# Side-chain replacements in a minibinder against a GntR family regulator

The target, a GntR family transcriptional regulator from Bacilli: MTKKLYLKDQAYEQIKHMIIHGEIDGPVISEQELVDKLGISRTPVREALMRLQNIDNFVTISPKRGIYIREITVKEANDLMDVRLATEMFSFERIGELITDEQIELLDSLIAKQKEMADKDDVHGFLEYDLAYHQAILEIYGNDYFVWILSNITDRLLHLGMRVFTREKERMKQSIEAHISINDAIKAGDFEQAKQNLENHIKTGKKTYLG

The starting 65-residue minibinder: MSLVDYLFGSDVSYFSAKTIMALMRLARKLRRLEREGGSEEEMEAVREEMRQVVADFEEEERALQ

Predicted starting complex, target first:
């Protein structure tokens, strides 16, 4: 069952993963360090870096100074959160008609996993369950293109969240409390309050990323 | 098998977030087929995908130990 990948594609995915998860020391790394970490020769690593620079804009290659890891801009952070606001608020409009008790239990379980990750100081795990919570909202509504859009911005959202929550870990608790408030309103049948709580949550995240 | 049927037949906390997200998509696809009168062959194909997602998760967990 092993999928065959070209070494350049494998290097591309592994370097991107390292950038998103903060596994690269400092804002600069050398080609040789990447070769050593990946166990992949220099040519496919170099090809992967060119793609990351020219297509994805994750890095800047300086031939004499190394590989600079690019920061997510305030503009990009704002744009990403606007996509989430638009798709999730639309999906939430009919939440009271669509959500089942089993789906409420799923949402509660995702919050419990977020708490577990936050208690372990596992920011990456926290963010993955955060994304699963918000994906569940889109899945309840059932627009295939909303789910597809979320999947295409997941790497950017993980990268952004790693930057923010690693520096301000108390915000994990704030996010969990927001999810609890949304779920509590759903359980009470107060779907207008639940919608308001979701909107406030996403807008608070937007302010956090912008400063 | 719907997302709800599959997940509540298993402990949700058992799965990784990646696995839960994949199972959510597949369960919704299965429910759509059920509502729209999809063939048993089509529905079984989705159930097999769900079993494969679980098997891949379990293999990944063993590899981390």
């Amino acid at each position: 069952m092993t999928k065959k990948l070209y070494l350049k594609d494998q290097a591309y995915e592994q370097i991107k993963h390292m950038i998103i998860h903060g596994e690269i020391d400092g804002p600069v790394i050398s080609e040789q360090e990447l070769v050593d970490k990946l166990g992949i020769s220099r040519t496919p690593v170099r090809e992967a870096l060119m793609r990351l620079q020219n297509i994805d804009n994750f890095v800047t290659i300086s031939p004499k100074r190394g590989i600079y890891i690019r920061e997510i801009t305030v503009k990009e952070a704002n744009d990403l959160m606007d996509v989430r606001l638009a798709t999730e608020m639309f999906s939430f409009e009919r939440i009271g008609e669509l959500i089942t008790d089993e789906q409420i239990e799923l949402l509660d379980s995702l919050i419990a996993k977020q708490k577990e990750m936050a208690d372990k100081d596992d920011v990456h795990g926290f963010l993955e369950y955060d994304l699963a919570y918000h994906q569940a909202i889109l899945e309840i509504y059932g627009n295939d293109y909303f789910v597809w859009i979320l999947s295409n911005i997941t790497d950017r959202l993980l990268h952004l969240g790693m930057r923010v929550f690693t520096r301000e870990k108390e915000r994990m608790k704030q996010s969990i409390e927001a999810h609890i408030s949304i779920n509590d309103a759903i359980k009470a049948g107060d779907f207008e309050q639940a919608k308001q709580n979701l909107e406030n949550h996403i807008k608070t995240g937007k302010k956090t990323y912008l400063g | 098998m719907s997302l709800v049927d599959y997940l509540f037949g298993s402990d949700v906390s058992y799965f990784s977030a990646k696995t839960i997200m994949a199972l959510m998509r597949l369960a919704r696809k299965l429910r759509r087929l059920e509502r729209e009168g999809g063939s048993e062959e089509e529905m079984e194909a989705v159930r097999e995908e769900m079993r494969q997602v679980v098997a891949d998760f379990e293999e990944e967990e063993r590899a981390l130990q």

The site is mostly helical, with the target's Leu106, Leu110, Tyr129 and Ala132 lying among acidic residues such as Glu128, Glu139 and Asp144. The starting binder meets it through helix 1, helix 2 and the loop between them. Every structure and binding outcome here is computed, not measured.

## Trial 1: Met24→Glu

Met24→Glu gives weaker predicted binding. The methionine lies against the target's Leu106, Ala132, Gln135, Ala136 and Glu139, while the variant cannot be placed with confidence. A carboxylate is probably unwelcome on this partly nonpolar surface beside an acid.

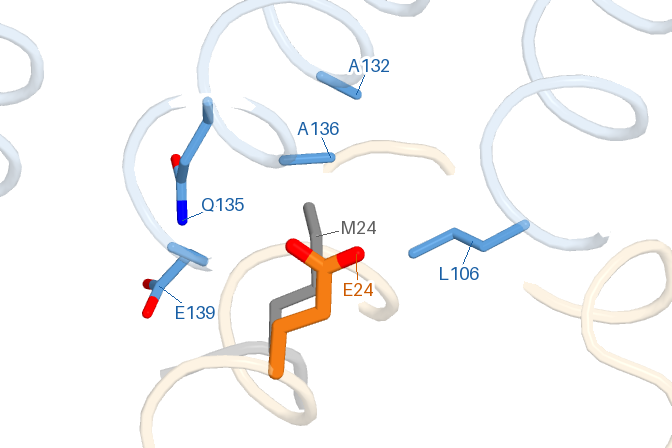
Met24→Glu near the target's Leu106, Ala132, Gln135 and Glu139, with the old side chain gray, the new orange and target residues blue. These views use one predicted model apiece and draw its polar contacts as dashes; the description keeps to bonds found in a majority of the models.

## Trial 2: Val4→Thr/Arg25→Pro

With Val4→Thr/Arg25→Pro, predicted affinity is much higher, and this becomes the parent sequence. Arg25 only grazes the target, whereas proline's compact ring rests on the target's Glu139. The binder's Arg31 also gains a salt bridge to the target's Glu102. Neither residue at position 4 makes steady contact, though the pairing prevents assigning credit.

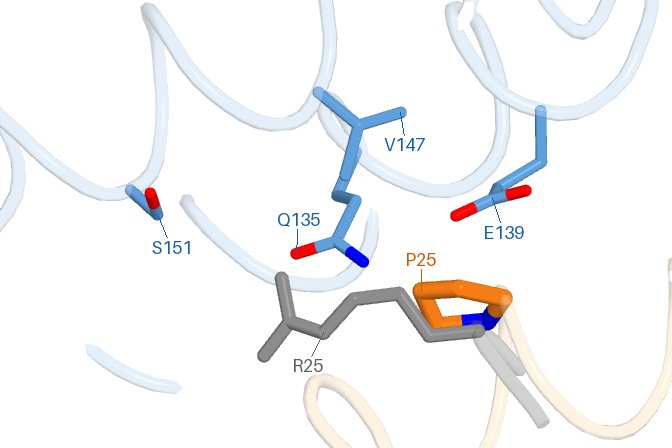
Arg25→Pro with the target's Gln135, Glu139, Val147 and Ser151.

## Trial 3: Val12→Gln/Ala17→Gly

Predicted binding is stronger with Val12→Gln/Ala17→Gly, and both are carried forward. Position 12 gives up the target's Ser109. Position 17 trades packing on the target's Glu128 and Tyr129, and a backbone hydrogen bond to Tyr129, for a backbone bond to Glu128. The binder shifts, bringing its Phe8 onto the target's Ser109 and Leu110. Losing the methyl group may let helix 2 settle differently.

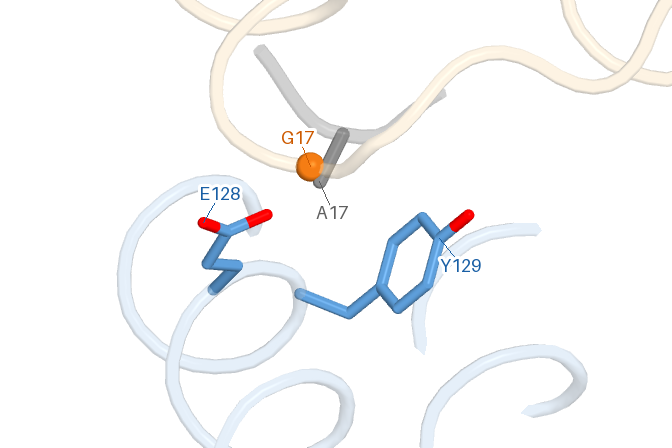
Ala17→Gly beside the target's Glu128 and Tyr129.

## Trial 4: Glu60→Ile

Glu60→Ile raises predicted affinity and joins the parent sequence. In helix 3, Glu60 sits against the target's Glu13, acid beside acid. Isoleucine keeps the packing without the charge, so relief of repulsion is the likely explanation.

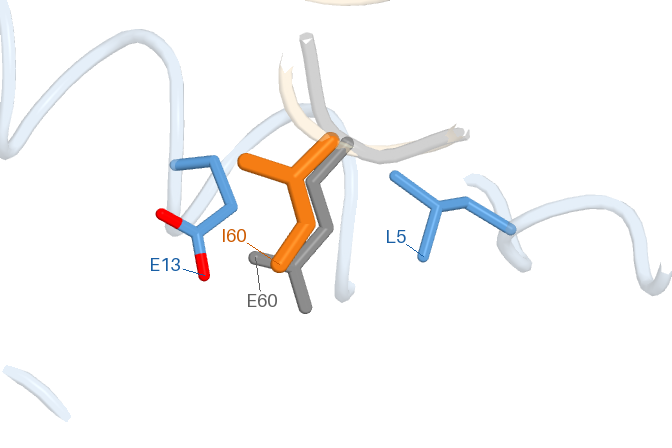
Glu60→Ile with the target's Leu5 and Glu13.

## Trial 5: Pro25→Arg/Leu64→Lys

Pro25→Arg/Leu64→Lys makes predicted binding far weaker, so the parent stands. Position 25 moves from the target's Glu139 to Val147, a poor partner for a charge. Lysine loses Leu64's packing on the target's Glu13, Gln14 and His17, and the binder's Leu3 lets go too. Either replacement could be responsible.

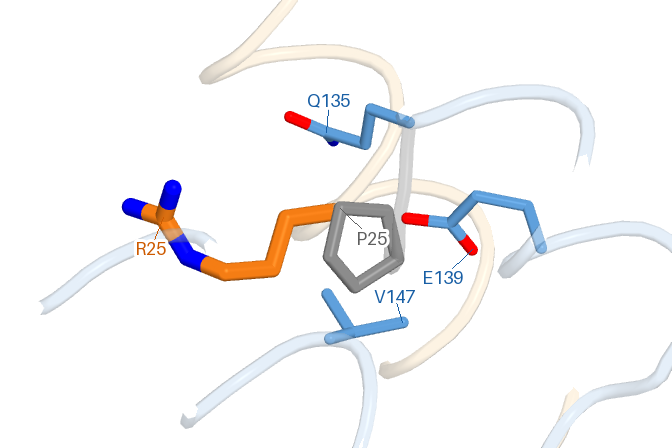
Pro25→Arg near the target's Gln135, Glu139 and Val147.

## Trial 6: Phe8→Leu/Ser13→Ala

Predicted affinity is about the same with Phe8→Leu/Ser13→Ala, which is not retained. The phenyl ring covers the target's Leu106, Ser109, Leu110 and Lys113, while leucine merely brushes Ser109 and Leu110. Binder position 13 has no steady partner either way. The ring's packing seems less important than it looks.

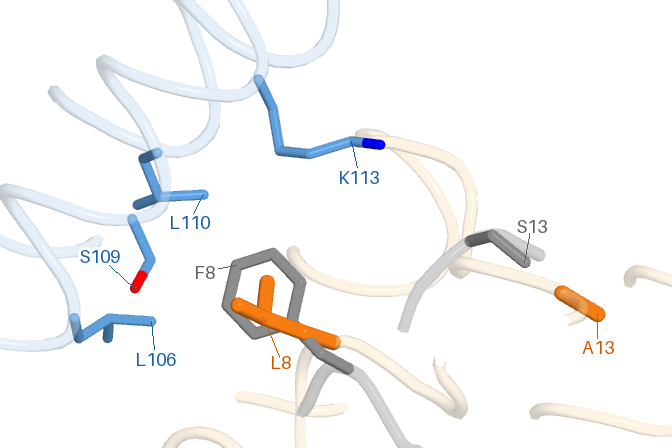
Phe8→Leu/Ser13→Ala with the target's Leu106, Ser109, Leu110 and Lys113.

## Trial 7: Met21→Arg/Met24→Gln

Met21→Arg/Met24→Gln lowers predicted affinity and is dropped. Arg21 gains a salt bridge to the target's Glu128 but no longer reaches Leu150 or Thr154. Gln24 hydrogen-bonds to the target's Gln135 and Ala132 backbone but leaves Ala136. The binder's Gly17 and Lys18 also lose their backbone bonds to Glu128. The new polar contacts apparently do not repay these losses.

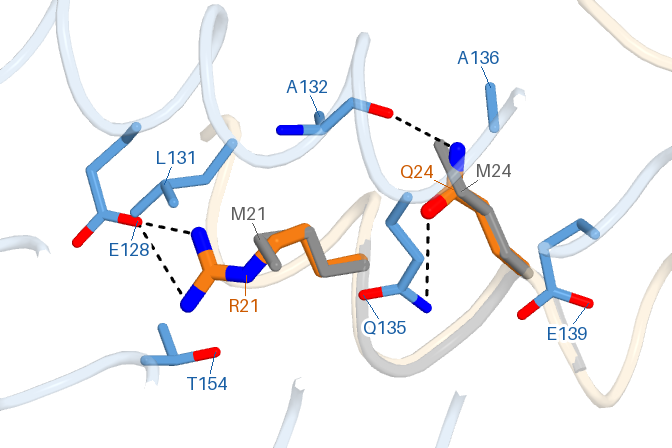
Met21→Arg/Met24→Gln among the target's Glu128, Ala132, Gln135 and Glu139.

## Trial 8: Ala63→Met/Leu64→Asn

Ala63→Met/Leu64→Asn leaves predicted binding essentially unchanged, and the parent stays. Position 63 exchanges a backbone bond to the target's Gln14 for packing on Leu5, Gln10 and Glu13, while Asn64 keeps only the target's His17. Gains and losses may cancel at this end of helix 3.

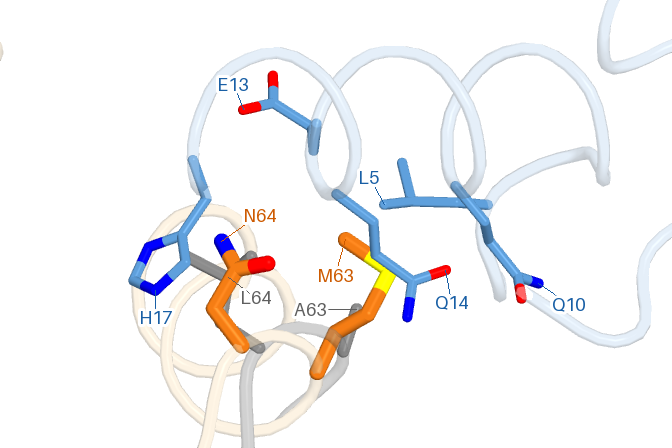
Ala63→Met/Leu64→Asn with the target's Leu5, Gln10, Glu13, Gln14 and His17.

## Trial 9: Thr4→Val/Pro25→Arg

Predicted affinity falls sharply with Thr4→Val/Pro25→Arg, which undoes trial 2 and is discarded. Valine keeps threonine's contact with the target's Glu105 and adds Leu106. Arg25 again leaves the target's Glu139 for Val147, and the binder's Leu3 again loses its packing. The resemblance to trial 5 casts suspicion on the arginine.

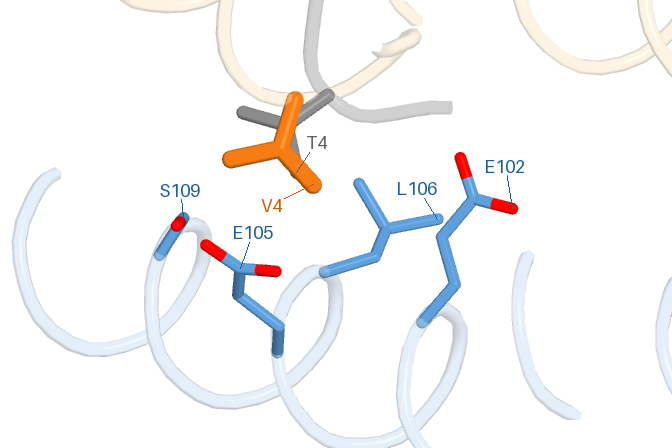
Thr4→Val near the target's Glu102, Glu105, Leu106 and Ser109.

## Trial 10: Met21→Phe/Arg28→Lys

Met21→Phe/Arg28→Lys yields much weaker predicted binding and is set aside. Phenylalanine keeps most of methionine's contacts, swapping the target's Ala132 for Ser151. Arg28 bridges the target's Glu139 and Asp144 and bonds to the Gly142 backbone, but lysine holds only Glu139. Losing the broad guanidinium group is a plausible cause, although the rigid ring may contribute.

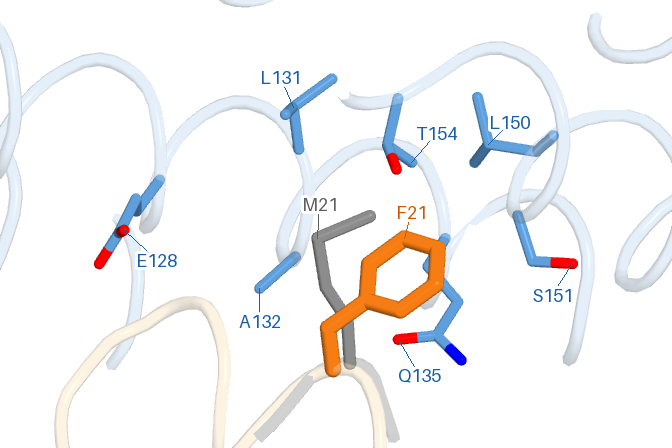
Met21→Phe with the target's Leu131, Ala132, Gln135, Leu150, Ser151 and Thr154.

## Trial 11: Leu3→Gly/Lys18→Leu

For Leu3→Gly/Lys18→Leu, predicted affinity is far lower, and the parent is kept. Glycine cannot reproduce Leu3's packing on the target's Glu102, Gln103 and Leu106. Leu18 loses lysine's salt bridge to the target's Asp155 and its contacts with Glu128 and Leu158. The binder adopts a different pose, perhaps because two separate footholds go at once.

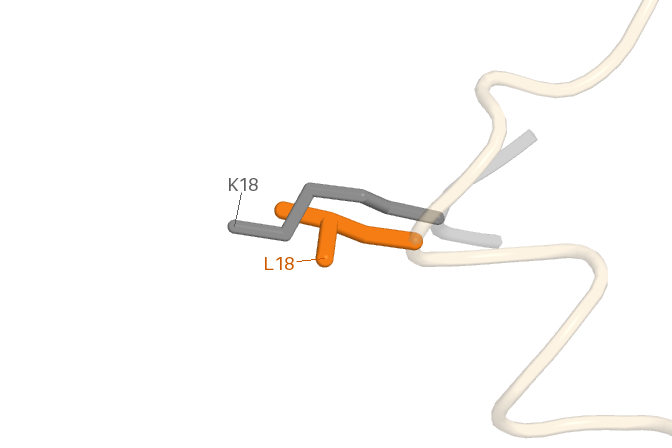
Lys18→Leu, with the old binder laid onto the new pose and no target residue near enough to draw.

## Trial 12: Leu7→Ala/Arg62→Met

Predicted binding is weaker with Leu7→Ala/Arg62→Met, so neither is adopted. Alanine loses Leu7's contact with the target's Leu106, and the binder's Leu3 releases the target's Glu102 and Gln103. Position 62 loses only a glancing touch on the target's Thr2. Helix 1 may be less well seated.

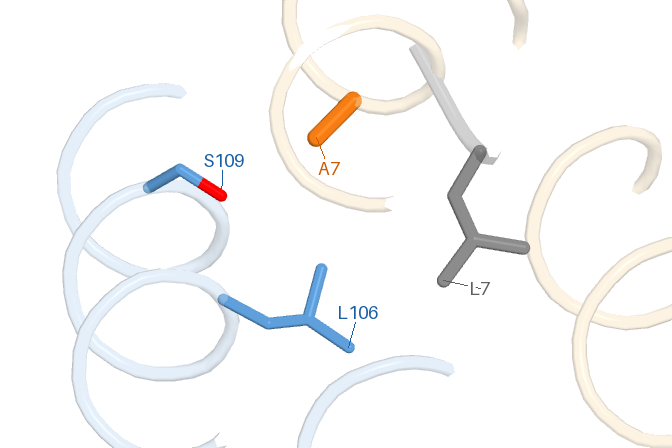
Leu7→Ala near the target's Leu106 and Ser109, with the old binder laid onto the new pose.

## Trial 13: Pro25→Arg/Ile60→Glu

Pro25→Arg/Ile60→Glu lowers predicted affinity greatly and is not kept. Glu60 fails to hold isoleucine's contact with the target's Glu13, consistent with trial 4. Arg25 turns to the target's Val147 once more, and the binder's Leu3 detaches. Arginine is the common factor in these large losses, though never tested alone.

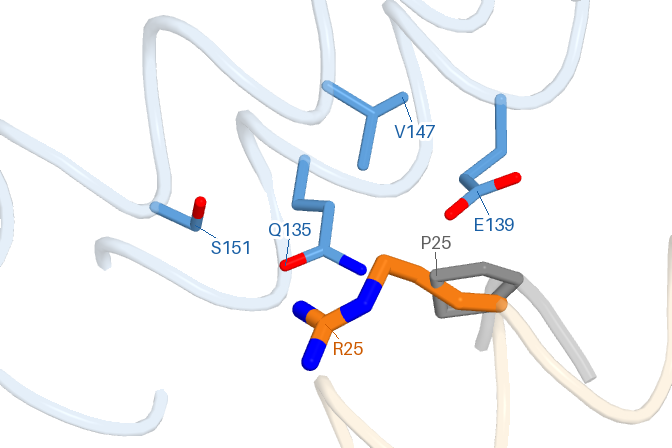
Pro25→Arg with the target's Gln135, Glu139, Val147 and Ser151.

## Trial 14: Arg62→Tyr/Ala63→Thr

There is no appreciable change in predicted binding with Arg62→Tyr/Ala63→Thr, and the parent remains. Tyr62 finds no steady partner, while Thr63 packs on the target's Gln10 and Gln14 in place of the backbone bond to Gln14. Both positions appear permissive.

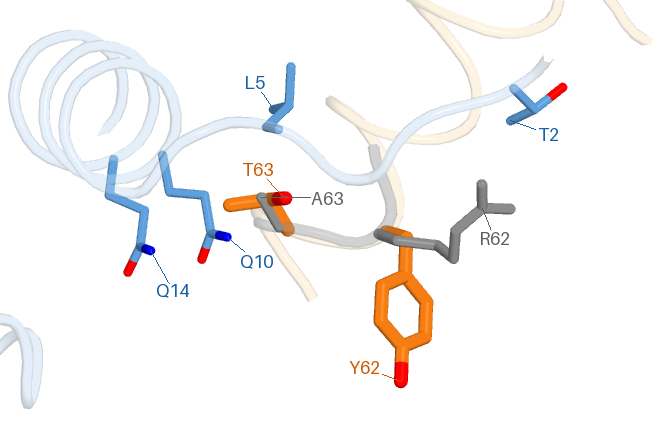
Arg62→Tyr/Ala63→Thr near the target's Thr2, Leu5, Gln10 and Gln14.

## Trial 15: Met21→Gln

Met21→Gln weakens predicted binding and is rejected. Glutamine retains the target's Leu131, Ala132 and Gln135 and bonds to the Glu128 backbone. Like arginine, however, it loses Leu150 and Thr154, and the binder's Gly17 loses its bond to Glu128. This isolated replacement suggests that methionine's flexible, nonpolar reach is worth more than an added hydrogen bond.

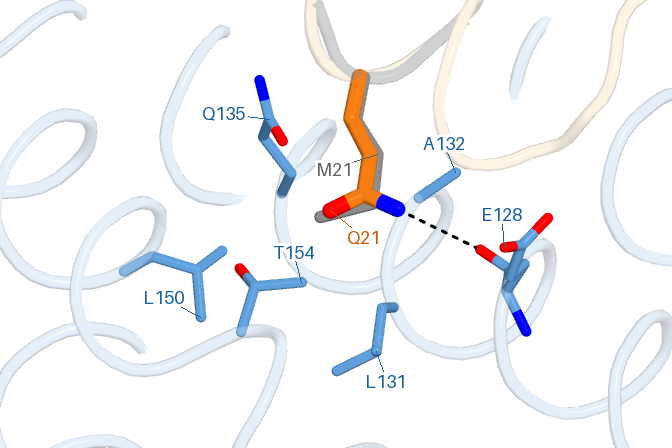
Met21→Gln among the target's Glu128, Leu131, Ala132, Gln135, Leu150 and Thr154.

## Trial 16: Gln12→Val/Gly17→Ala

Reversing trial 3 with Gln12→Val/Gly17→Ala gives lower predicted affinity, so the parent holds. Valine gains packing on the target's Ser109 and Lys113, and alanine on Glu128 and Tyr129. Yet position 17's backbone bond to Glu128 disappears, as does binder Leu3's hold on the target's Glu102 and Gln103. The extra packing may come at the expense of overall fit.

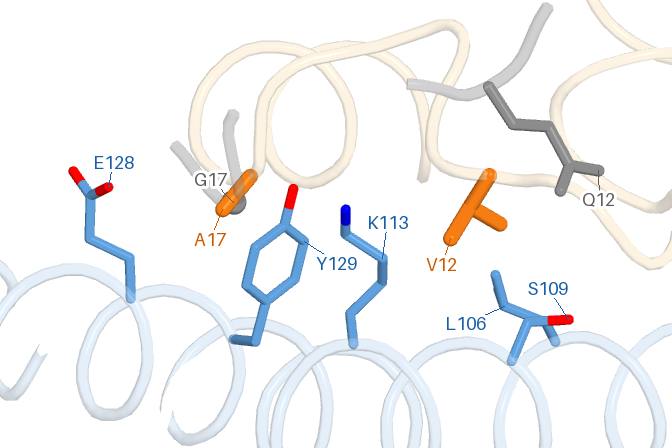
Gln12→Val/Gly17→Ala with the target's Ser109, Lys113, Glu128 and Tyr129.

## Trial 17: Ser13→Gln

Ser13→Gln leaves predicted affinity about where it was and is not carried forward. Neither side chain engages the target steadily from this loop position, in keeping with alanine in trial 6.

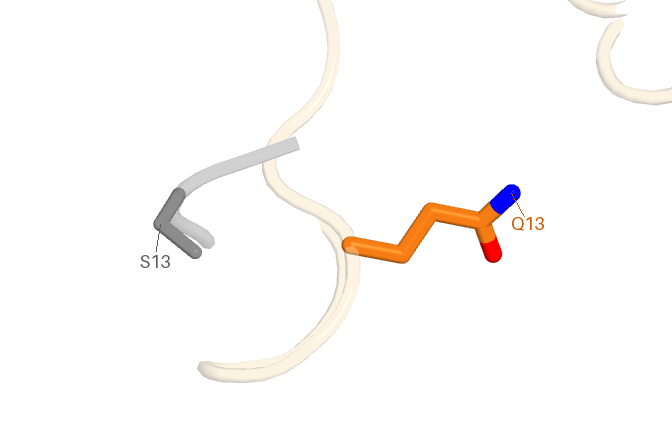
Ser13→Gln, with the old binder laid onto the new pose and no target residue within drawing range.

## Trial 18: Leu7→Val

Predicted binding is comparable with Leu7→Val, and the parent is unchanged. Valine loses the target's Leu106, and the binder's Leu3 releases the target's Glu102 and Gln103, much as in trial 12. Here, though, the binder's Ser2 meets Glu102 and its Thr4 bonds to the Leu106 backbone, possibly compensating.

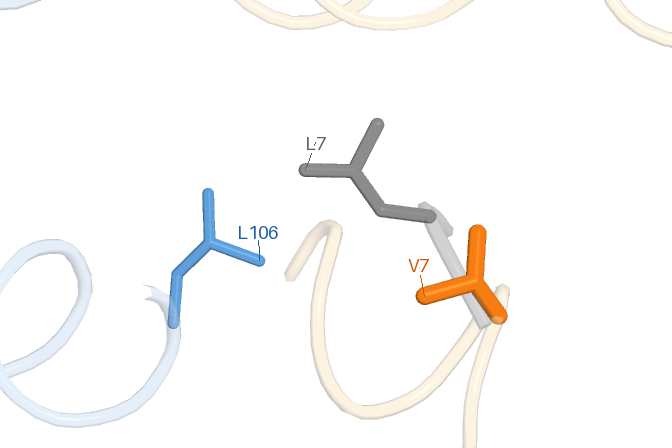
Leu7→Val beside the target's Leu106.

## The best design and what the target wants

The best design comes from trial 4. It carries Val4→Thr/Val12→Gln/Ala17→Gly/Arg25→Pro/Glu60→Ile, with a confidently modelled interface and far stronger predicted binding than the start.

Its sequence: MSLTDYLFGSDQSYFSGKTIMALMPLARKLRRLEREGGSEEEMEAVREEMRQVVADFEEIERALQ

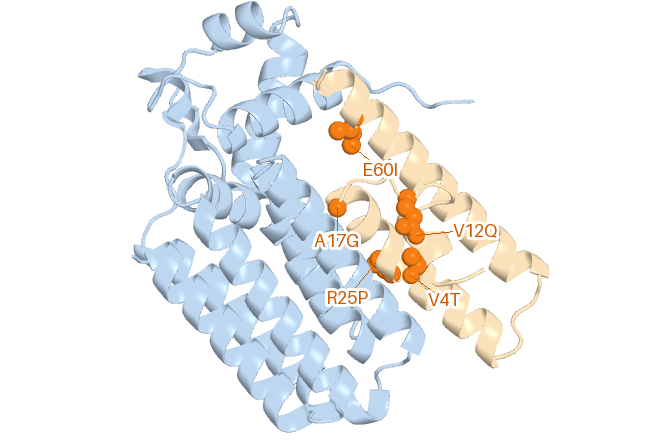
The final complex, with the target pale blue, the binder pale orange and side chains that differ from the start as orange spheres.

The predictions favor an interface carried by binder helix 2, with flexible, nonpolar methionines at 21 and 24 flanking the target's Ala132 and Gln135. Around them, on evidence from paired replacements, they favor Lys18 facing the target's Asp155, Arg28 spanning its Glu139 and Asp144, Pro25 together with Thr4, and Gly17 together with Gln12.

Helix 1 supplies nonpolar packing around the target's Leu106, although smaller hydrophobic residues are tolerated at binder positions 7 and 8. In helix 3, position 60 prefers uncharged isoleucine against the target's Glu13. Binder positions 13, 62 and 63 look flexible in what they accept.

The predictions argue against acids at binder positions 24 and 60, polar substitutes for the central methionines, arginine at 25, and giving up Leu3 and Lys18 together.